# Substitutions in a nanobody against the tryptophan-centred face of thioredoxin

The most distinctive feature of this site is a tryptophan, a broad aromatic side chain lying next to the paired cysteines with which thioredoxin reduces disulfide bonds. The target was thioredoxin and the binder a nanobody, a single antibody domain that makes contact mainly through three loops, CDR1 to CDR3.

Target sequence (thioredoxin): MLLKTQSMPIEIVKIHSAEEFKQLKSDYSEKILIIDFWAVWCSPCMMFAPVFEKLQKELYKEFIFVKVNVDEVGAIAQEYRITGIPTTLFIKNDKVIHKVVGAVNEDHLRRVLEKLRSFT

Starting binder sequence (nanobody): QVQLQESGGGSVQAGGSLKLSCAASGRTSGLVIMGWFRQAPGQDREFVATITIGGFTVYADSVKGRFTISRDNAKNTGYLQMNSLKPEDTAVYYCAATGPRFDFTGDDFDYWGQGTQVTVSS

Here is the predicted structure of the unmutated complex.
């Protein structure tokens, strides 16, 4: 009998409820979740989105890339005390292990991820 | 091009409640964040609360749990319900509104009301 294993998401995981987020954290508790907090009216978020998407396409086998719209699921943003967007949280084992505030460029985000690989 | 008019200020005893309103008029279509700030005599203006057009709220720690910000987008009106008022809440309260921004709590909003006095006596 083959044991069923949880495969890594191939696409960015878009969260639409607190329940979906809890389930995602439970399903991938030992993986690093990279969470982009954003809103449709946020111009710096729109500038950051291509960077996030590019790295997801390259690194989805290693990290789980997640998007949370603060206007849709504000309870999640309030839980993590988000006071500005874009903000990128890095979570492992239901703990925030790093936080990046603002729209950062690709090189910056890669350096953060390289540092975080020592947590895996 | 945007005017903000506060109302609902006044005097109340400690423990009391007040509800402030802020009506926005003029070219309001770009106003995605509305907020309340306050200034006591001899002090800097301080952040109280903000709300995004989508309803996400941020509060200063000093008012969290006592104040509730809300908005009616159809009326272009924001509200601040203030409960369990303390003498330390005495200040001129300013409504503010602005377009998109990174920081929800900074005091450099594009548009400001004239202010409404809130006085809380012990």
């Amino acid at each position: 009998m083959l044991l069923k294993t949880q495969s890594m998401p191939i696409e960015i995981v878009k969260i639409h409820s607190a329940e979906e987020f809890k389930q995602l954290k439970s399903d991938y508790s030992e993986k690093i979740l990279i969470i982009d907090f954003w809103a449709v009216w946020c111009s710096p978020c729109m500038m950051f989105a291509p960077v996030f998407e590019k790295l997801q396409k390259e690194l989805y086998k290693e990290f789980i890339f997640v998007k949370v719209n603060v206007d849709e699921v504000g309870a999640i943003a309030q839980e993590y005390r988000i006071t500005g967007i874009p903000t990128t949280l890095f979570i492992k084992n239901d703990k925030v292990i790093h936080k990046v505030v603002g729209a950062v460029n690709e090189d910056h985000l890669r350096r953060v991820l390289e540092k975080l690989r020592s947590f895996t | 091009q945007v005017q903000l008019q506060e109302s609902g200020g006044g005097s109340v005893q400690a423990g009391g409640s007040l509800k402030l309103s802020c009506a926005a008029s003029g070219r309001t279509s770009g106003l995605v964040i509305m907020g309340w700030f306050r200034q006591a005599p001899g002090q800097d203006r301080e952040f109280v609360a903000t709300i995004t057009i989508g309803g996400f709220t941020v509060y200063a720690d000093s008012v969290k749990g006592r104040f509730t910000i809300s908005r009616d987008n159809a009326k272009n009106t924001g509200y601040l319900q203030m409960n369990s008022l303390k003498p330390e809440d005495t200040a001129v309260y300013y409504c503010a509104a602005t377009g998109p921004r990174f920081d929800f709590t900074g005091d450099d909003f594009d548009y400001w009301g004239q202010g409404t006095q809130v006085t809380v006596s012990s």

Residues were numbered sequentially along each chain, not by an antibody scheme. Structures and binding verdicts alike came from structure prediction, not from any measurement, so whether any of these designs truly binds is unknown.

The tryptophan is W41 of the target. In the starting model, binder residues V32 and I33 (CDR1), T52 (CDR2), and P100 and F104 (CDR3) all packed against it. T52 also hydrogen-bonded to target D71. Elsewhere in CDR2, F56 lay over V70, G74, A77 and Q78 of the target, T57 hydrogen-bonded to Q78, and V58 rested on T83. In CDR3, F102 and F104 paired backbone to backbone with target I85 and T83. At the edge, binder D61 formed a salt bridge with target R81, while binder K64 placed a second positive charge near that arginine.

Each mutant below was compared with the working design, meaning the best design up to that point.

## 1. P100->N

The P100->N mutant was predicted to leave this binder better able to bind the target, and it became the working design. P100, in CDR3, had packed on target W41; N100 made no lasting contact with the target. In its place, binder I53 and F102 moved onto W41, and F102 also reached C42. The likely reason is that these hydrophobic contacts more than repaid the loss of the proline's.

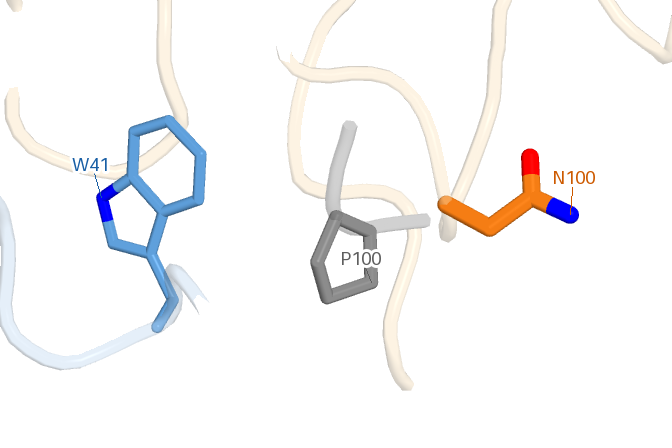
Close-up of P100->N beside target W41, with the old side chain in gray, the new one in orange and the target in blue. The close-ups each come from a single predicted structure, whose polar contacts are dashed; the discussion ignores those that don't recur across predictions.

## 2. F104->Q

The F104->Q mutant was set against the working design, and its predicted binding was far inferior; the substitution was dropped. F104, in CDR3, had packed across target W41, T83, G84 and I85 while its backbone paired with T83. With Q104, the model settled on no trustworthy placement of the binder. Glutamine is polar and has no ring, so it probably could not replace the phenylalanine's hydrophobic cover.

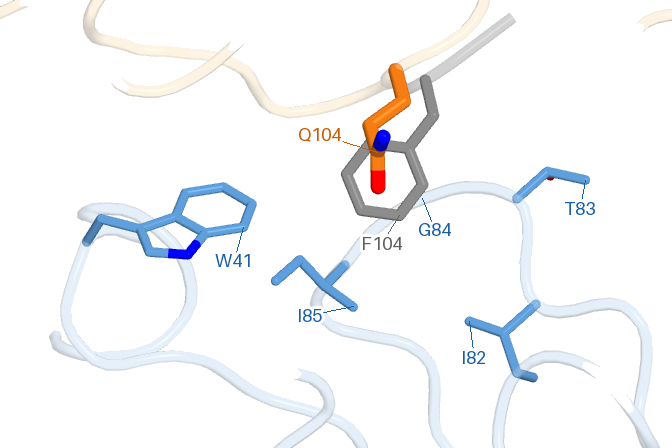
Close-up of F104->Q with target residues W41, I82, T83, G84 and I85.

## 3. I33->L

The I33->L mutant showed improved predicted binding to the target and was carried forward. I33, in CDR1, had packed on target W41, whereas L33 kept no steady contact with the target. The two side chains are similar in size and equally hydrophobic, and the listed contacts do not explain the gain.

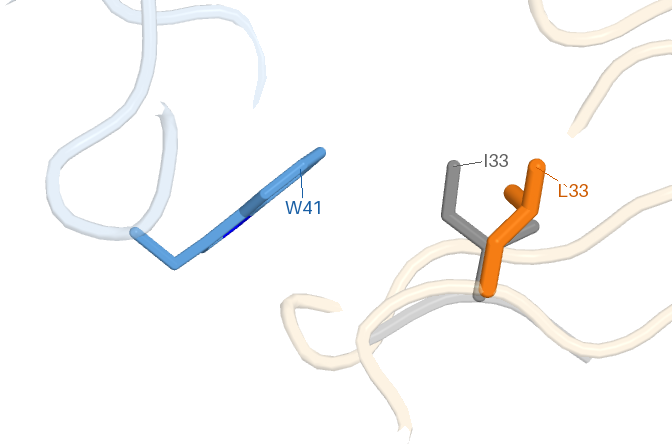
Close-up of I33->L beside target W41.

## 4. V32->A

Next to the working design, the V32->A mutant was predicted to bind the target much worse, and V32 was kept. This CDR1 residue packed on target W41, and the smaller A32 still did. L33 now packed there too, but F102 in CDR3 lost its contacts with W41 and C42. Alanine offers less hydrophobic surface than valine, which may have weakened the packing around the tryptophan.

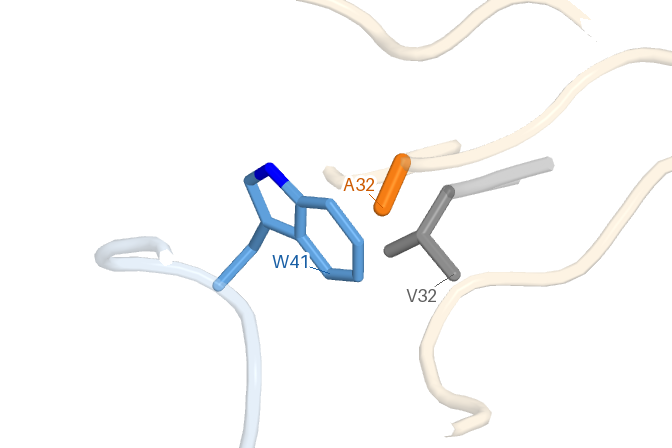
Close-up of V32->A beside target W41.

## 5. T52->D

The T52->D mutant was predicted to leave this binder far less able to bind the target, so T52 stayed. In CDR2, T52 had both packed on target W41 and hydrogen-bonded to D71. No dependable pose emerged with D52. The substitution set a negative charge near the target's own negatively charged D71, and repulsion between them is a plausible cause.

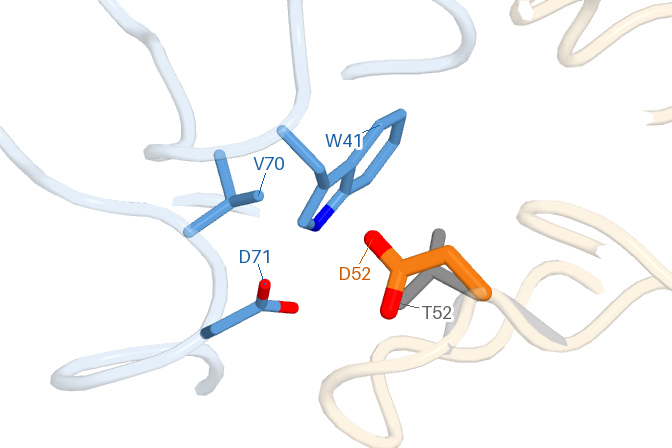
Close-up of T52->D, laid onto the earlier design's pose, with target residues W41, V70 and D71.

## 6. F102->T

The F102->T mutant was set against the working design, and its predicted binding was indistinguishable; the working design did not change. F102, in CDR3, had packed on target W41, C42 and P44, with a backbone pairing to I85. T102 gave up W41 but kept C42, P44 and the backbone pairing. It also packed on I85, and its side chain hydrogen-bonded to the backbone of I85. The new polar contact may have offset the lost aromatic one.

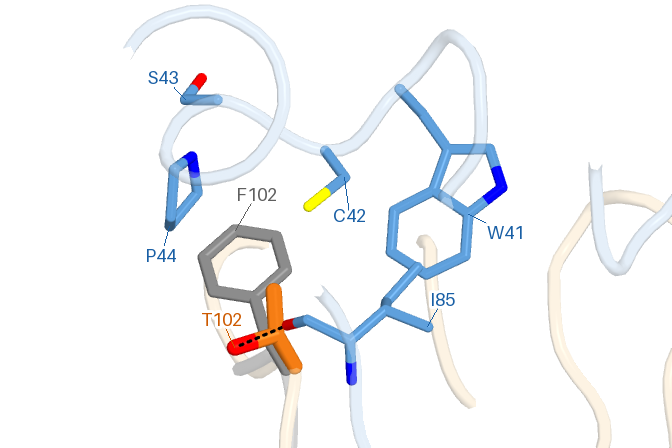
Close-up of F102->T with target residues W41, C42, S43, P44 and I85.

## 7. F104->L

The F104->L mutant showed strongly reduced predicted binding to the target, and F104 was retained. L104 kept the backbone pairing with target T83 and still packed on that residue, but lost W41, G84 and I85. F102 also let go of W41 and C42. Leucine is hydrophobic but smaller than phenylalanine and not aromatic, so it probably covered too little of this surface.

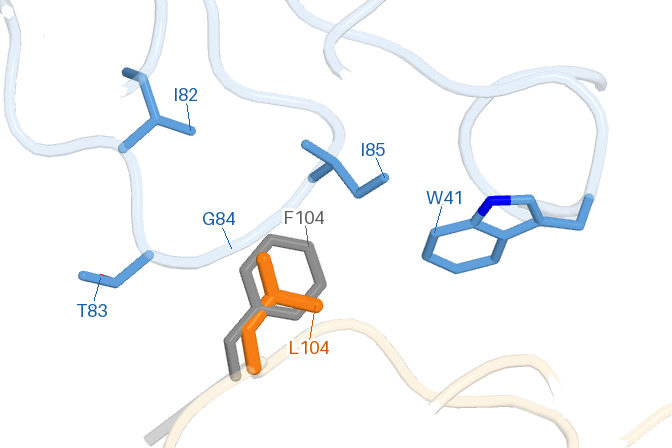
Close-up of F104->L with target residues W41, I82, T83, G84 and I85.

## 8. T52->I

Next to the working design, the T52->I mutant was predicted to bind the target much worse, and it was set aside. The threonine's packing on target W41 and its hydrogen bond to D71 were both at stake, and with I52 the binder had no reliable predicted placement. Isoleucine is hydrophobic, but its side chain cannot hydrogen-bond to D71, which may be why it failed here.

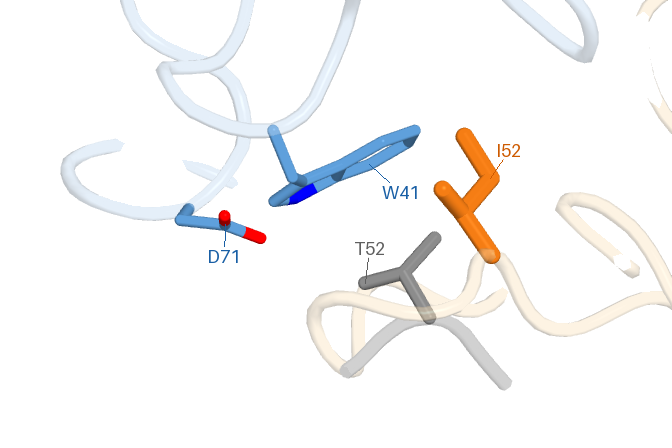
Close-up of T52->I with target residues W41 and D71.

## 9. F104->H

The F104->H mutant was predicted to leave this binder far less able to bind the target, and the working design stood. Histidine keeps an aromatic ring, yet the model could not place the binder with confidence. The phenylalanine it replaced had covered target W41, T83, G84 and I85. Histidine's ring is smaller and more polar, which probably suited this largely hydrophobic contact poorly.

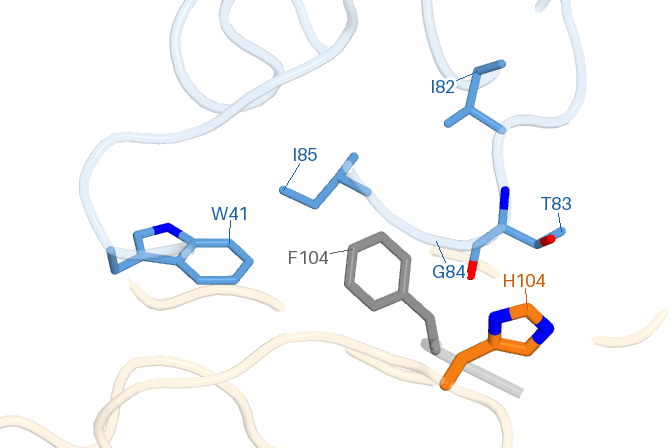
Close-up of F104->H with target residues W41, I82, T83, G84 and I85.

## 10. R101->G

The R101->G mutant was set against the working design, and its predicted binding was superior; G101 was carried forward. R101, in CDR3, had made only marginal contact with target W41, and G101 did no more. The substitution removed a long, positively charged side chain that had contributed little at the interface, but the contacts do not show why its removal helped.

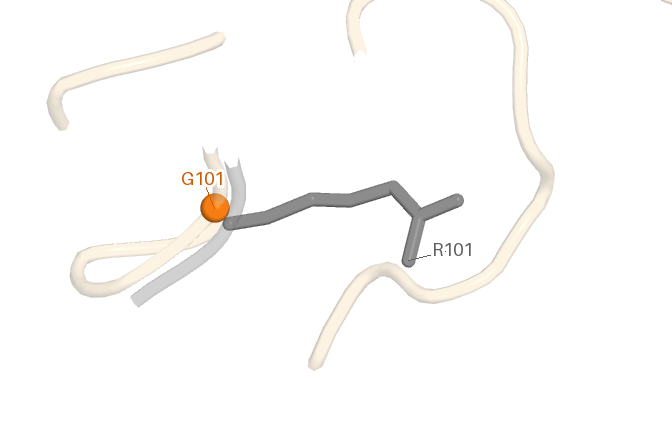
Close-up of R101->G, where no target residue is close enough to be drawn.

## 11. F104->L

The F104->L mutant, now built on the design carrying G101, showed strongly reduced predicted binding to the target and was not kept. As before, L104 held the backbone pairing with target T83 and packed on it, while contact with W41, G84 and I85 was lost. This time L33 moved onto W41. That contact evidently did not make up for the missing phenylalanine, whose larger aromatic surface was probably still needed.

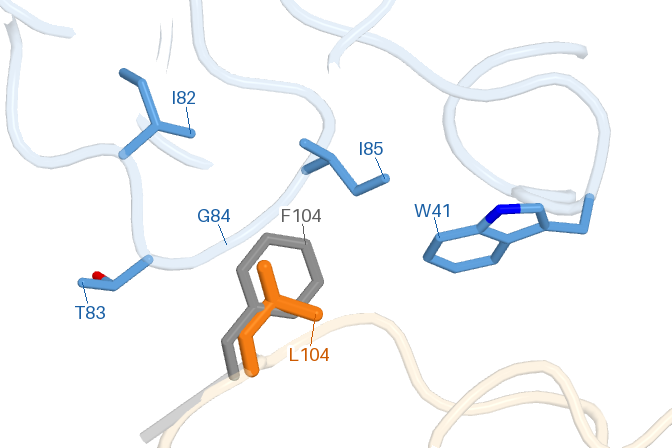
Close-up of F104->L in the G101 design, with target residues W41, I82, T83, G84 and I85.

## 12. D103->N

Next to the working design, the D103->N mutant was predicted to bind the target better, and it became the new working design. D103, in CDR3, had only grazed target T83 and G84, and N103 did the same. The two side chains are nearly equal in size, so the main change was the loss of a negative charge. That may have mattered, though the unchanged contacts cannot confirm it.

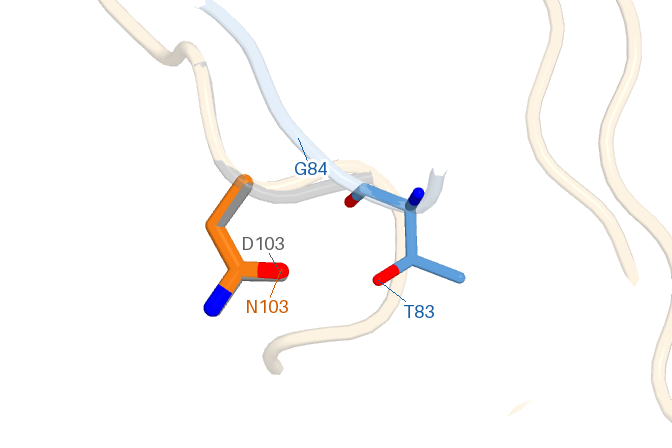
Close-up of D103->N with target residues T83 and G84.

## 13. F104->L

The F104->L mutant, this time in the design carrying N103, was predicted to leave this binder less able to bind the target, and F104 stayed. The drop was plain rather than large. L104 again kept its packing and backbone pairing at target T83 and again lost W41, G84 and I85, which fits the same inference of too little hydrophobic cover.

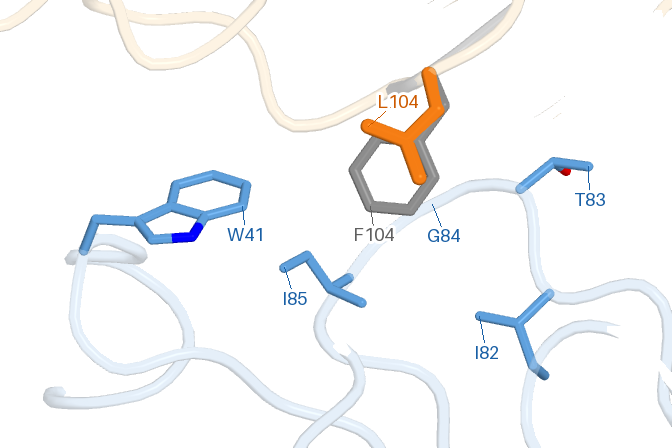
Close-up of F104->L in the N103 design, with target residues W41, I82, T83, G84 and I85.

## 14. G54->R

The G54->R mutant was set against the working design, and its predicted binding was inferior; G54 was kept. This CDR2 glycine had come only marginally close to target W41 and D71, while R54 packed on D71. Opposite charges might have been expected to help, so the contacts do not explain the loss.

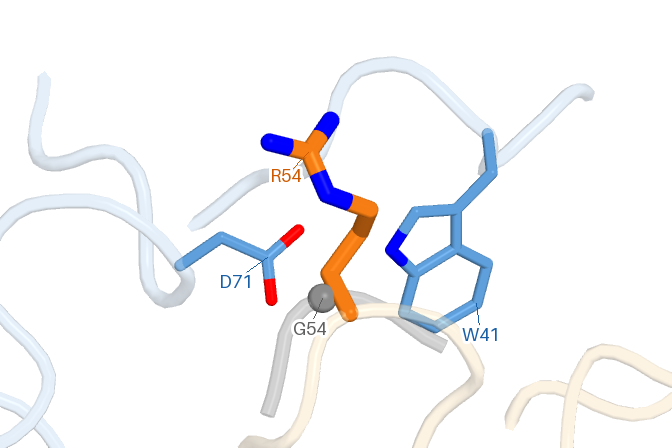
Close-up of G54->R with target residues W41 and D71.

## 15. F104->Q

The F104->Q mutant, retested in the current working design, showed strongly reduced predicted binding to the target and was rejected. The phenylalanine's packing on target W41, T83, G84 and I85 had no dependable replacement, because the model again gave no convincing pose. Glutamine's polarity remains the likeliest reason.

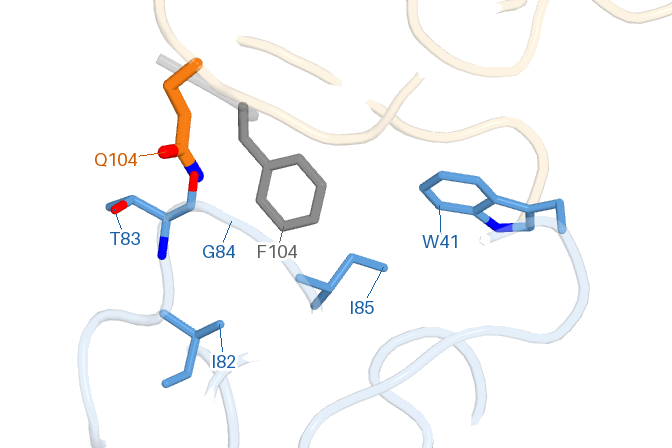
Close-up of F104->Q, laid onto the earlier design's pose, with target residues W41, I82, T83, G84 and I85.

## 16. T57->Y

Next to the working design, the T57->Y mutant was predicted to bind the target equally well, so the working design was unchanged. T57, in CDR2, had hydrogen-bonded to target Q78 through both its backbone and its side chain. Y57 kept the backbone bond and exchanged the other for packing on Q78. The tyrosine's larger surface may have balanced the lost hydrogen bond.

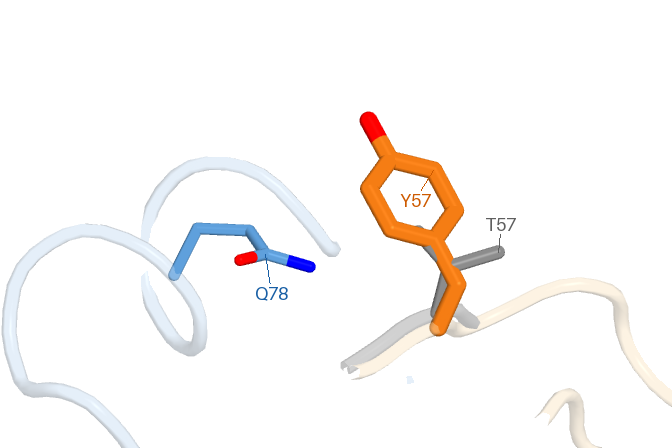
Close-up of T57->Y beside target Q78.

## 17. L33->E

The L33->E mutant was predicted to leave this binder far less able to bind the target, and L33 was kept. The CDR1 leucine had made only slight contact with target W41, yet with E33 no reliable pose was found. A negatively charged side chain was probably a poor fit among the hydrophobic residues gathered near the tryptophan.

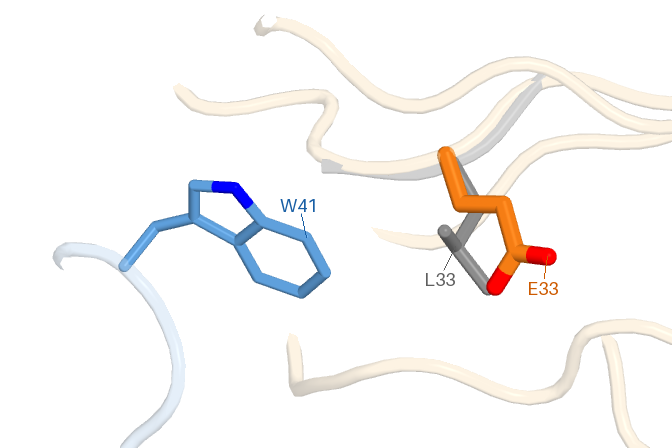
Close-up of L33->E, laid onto the earlier design's pose, beside target W41.

## The final design

The best design combined P100->N + I33->L + R101->G + D103->N, and its predicted binding was far better than that of the start.

Final binder sequence: QVQLQESGGGSVQAGGSLKLSCAASGRTSGLVLMGWFRQAPGQDREFVATITIGGFTVYADSVKGRFTISRDNAKNTGYLQMNSLKPEDTAVYYCAATGNGFNFTGDDFDYWGQGTQVTVSS

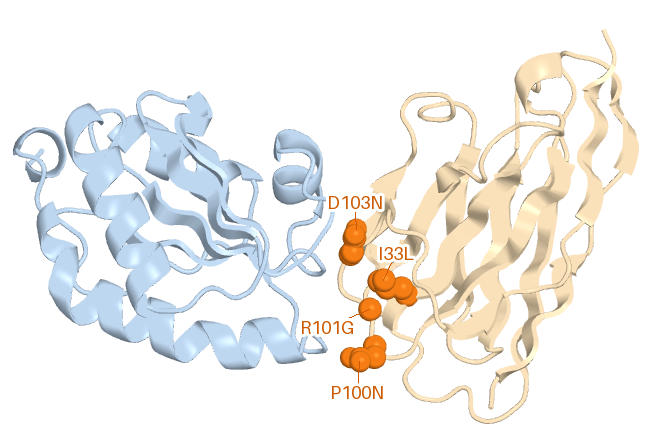
The whole final complex, with the target in pale blue, the binder in pale orange and the side chains that differ from the start as orange spheres.

## What this target wants from a binder

The predictions favor a binder that surrounds target W41 with hydrophobic side chains and holds the neighbouring loop through backbone pairing. Position 104 was the clearest case. It called for phenylalanine, since leucine, histidine and glutamine were all predicted to bind worse. Being hydrophobic or having a ring was not enough by itself.

Position 52 favored threonine, which can pack on W41 and hydrogen-bond to D71; neither aspartate nor isoleucine was tolerated. Position 32 favored valine over the smaller alanine. Position 33 favored leucine over isoleucine and strongly disfavored glutamate, although leucine's own contact with W41 was slight.

Some positions were more forgiving. Threonine could stand in for phenylalanine at 102, and tyrosine for threonine at 57, with little predicted change. In CDR3, N100, G101 and N103 were each favored when introduced singly into the working design of the time, but only N100 came with contacts that suggest a reason.

The predictions advise against polar replacements at 104, a negative charge at 33 or 52, and arginine at 54. F56, beside V70, G74, A77 and Q78, and D61, in its salt bridge with R81, also belong to the final interface, but neither was varied, so their importance remains untested even in the model.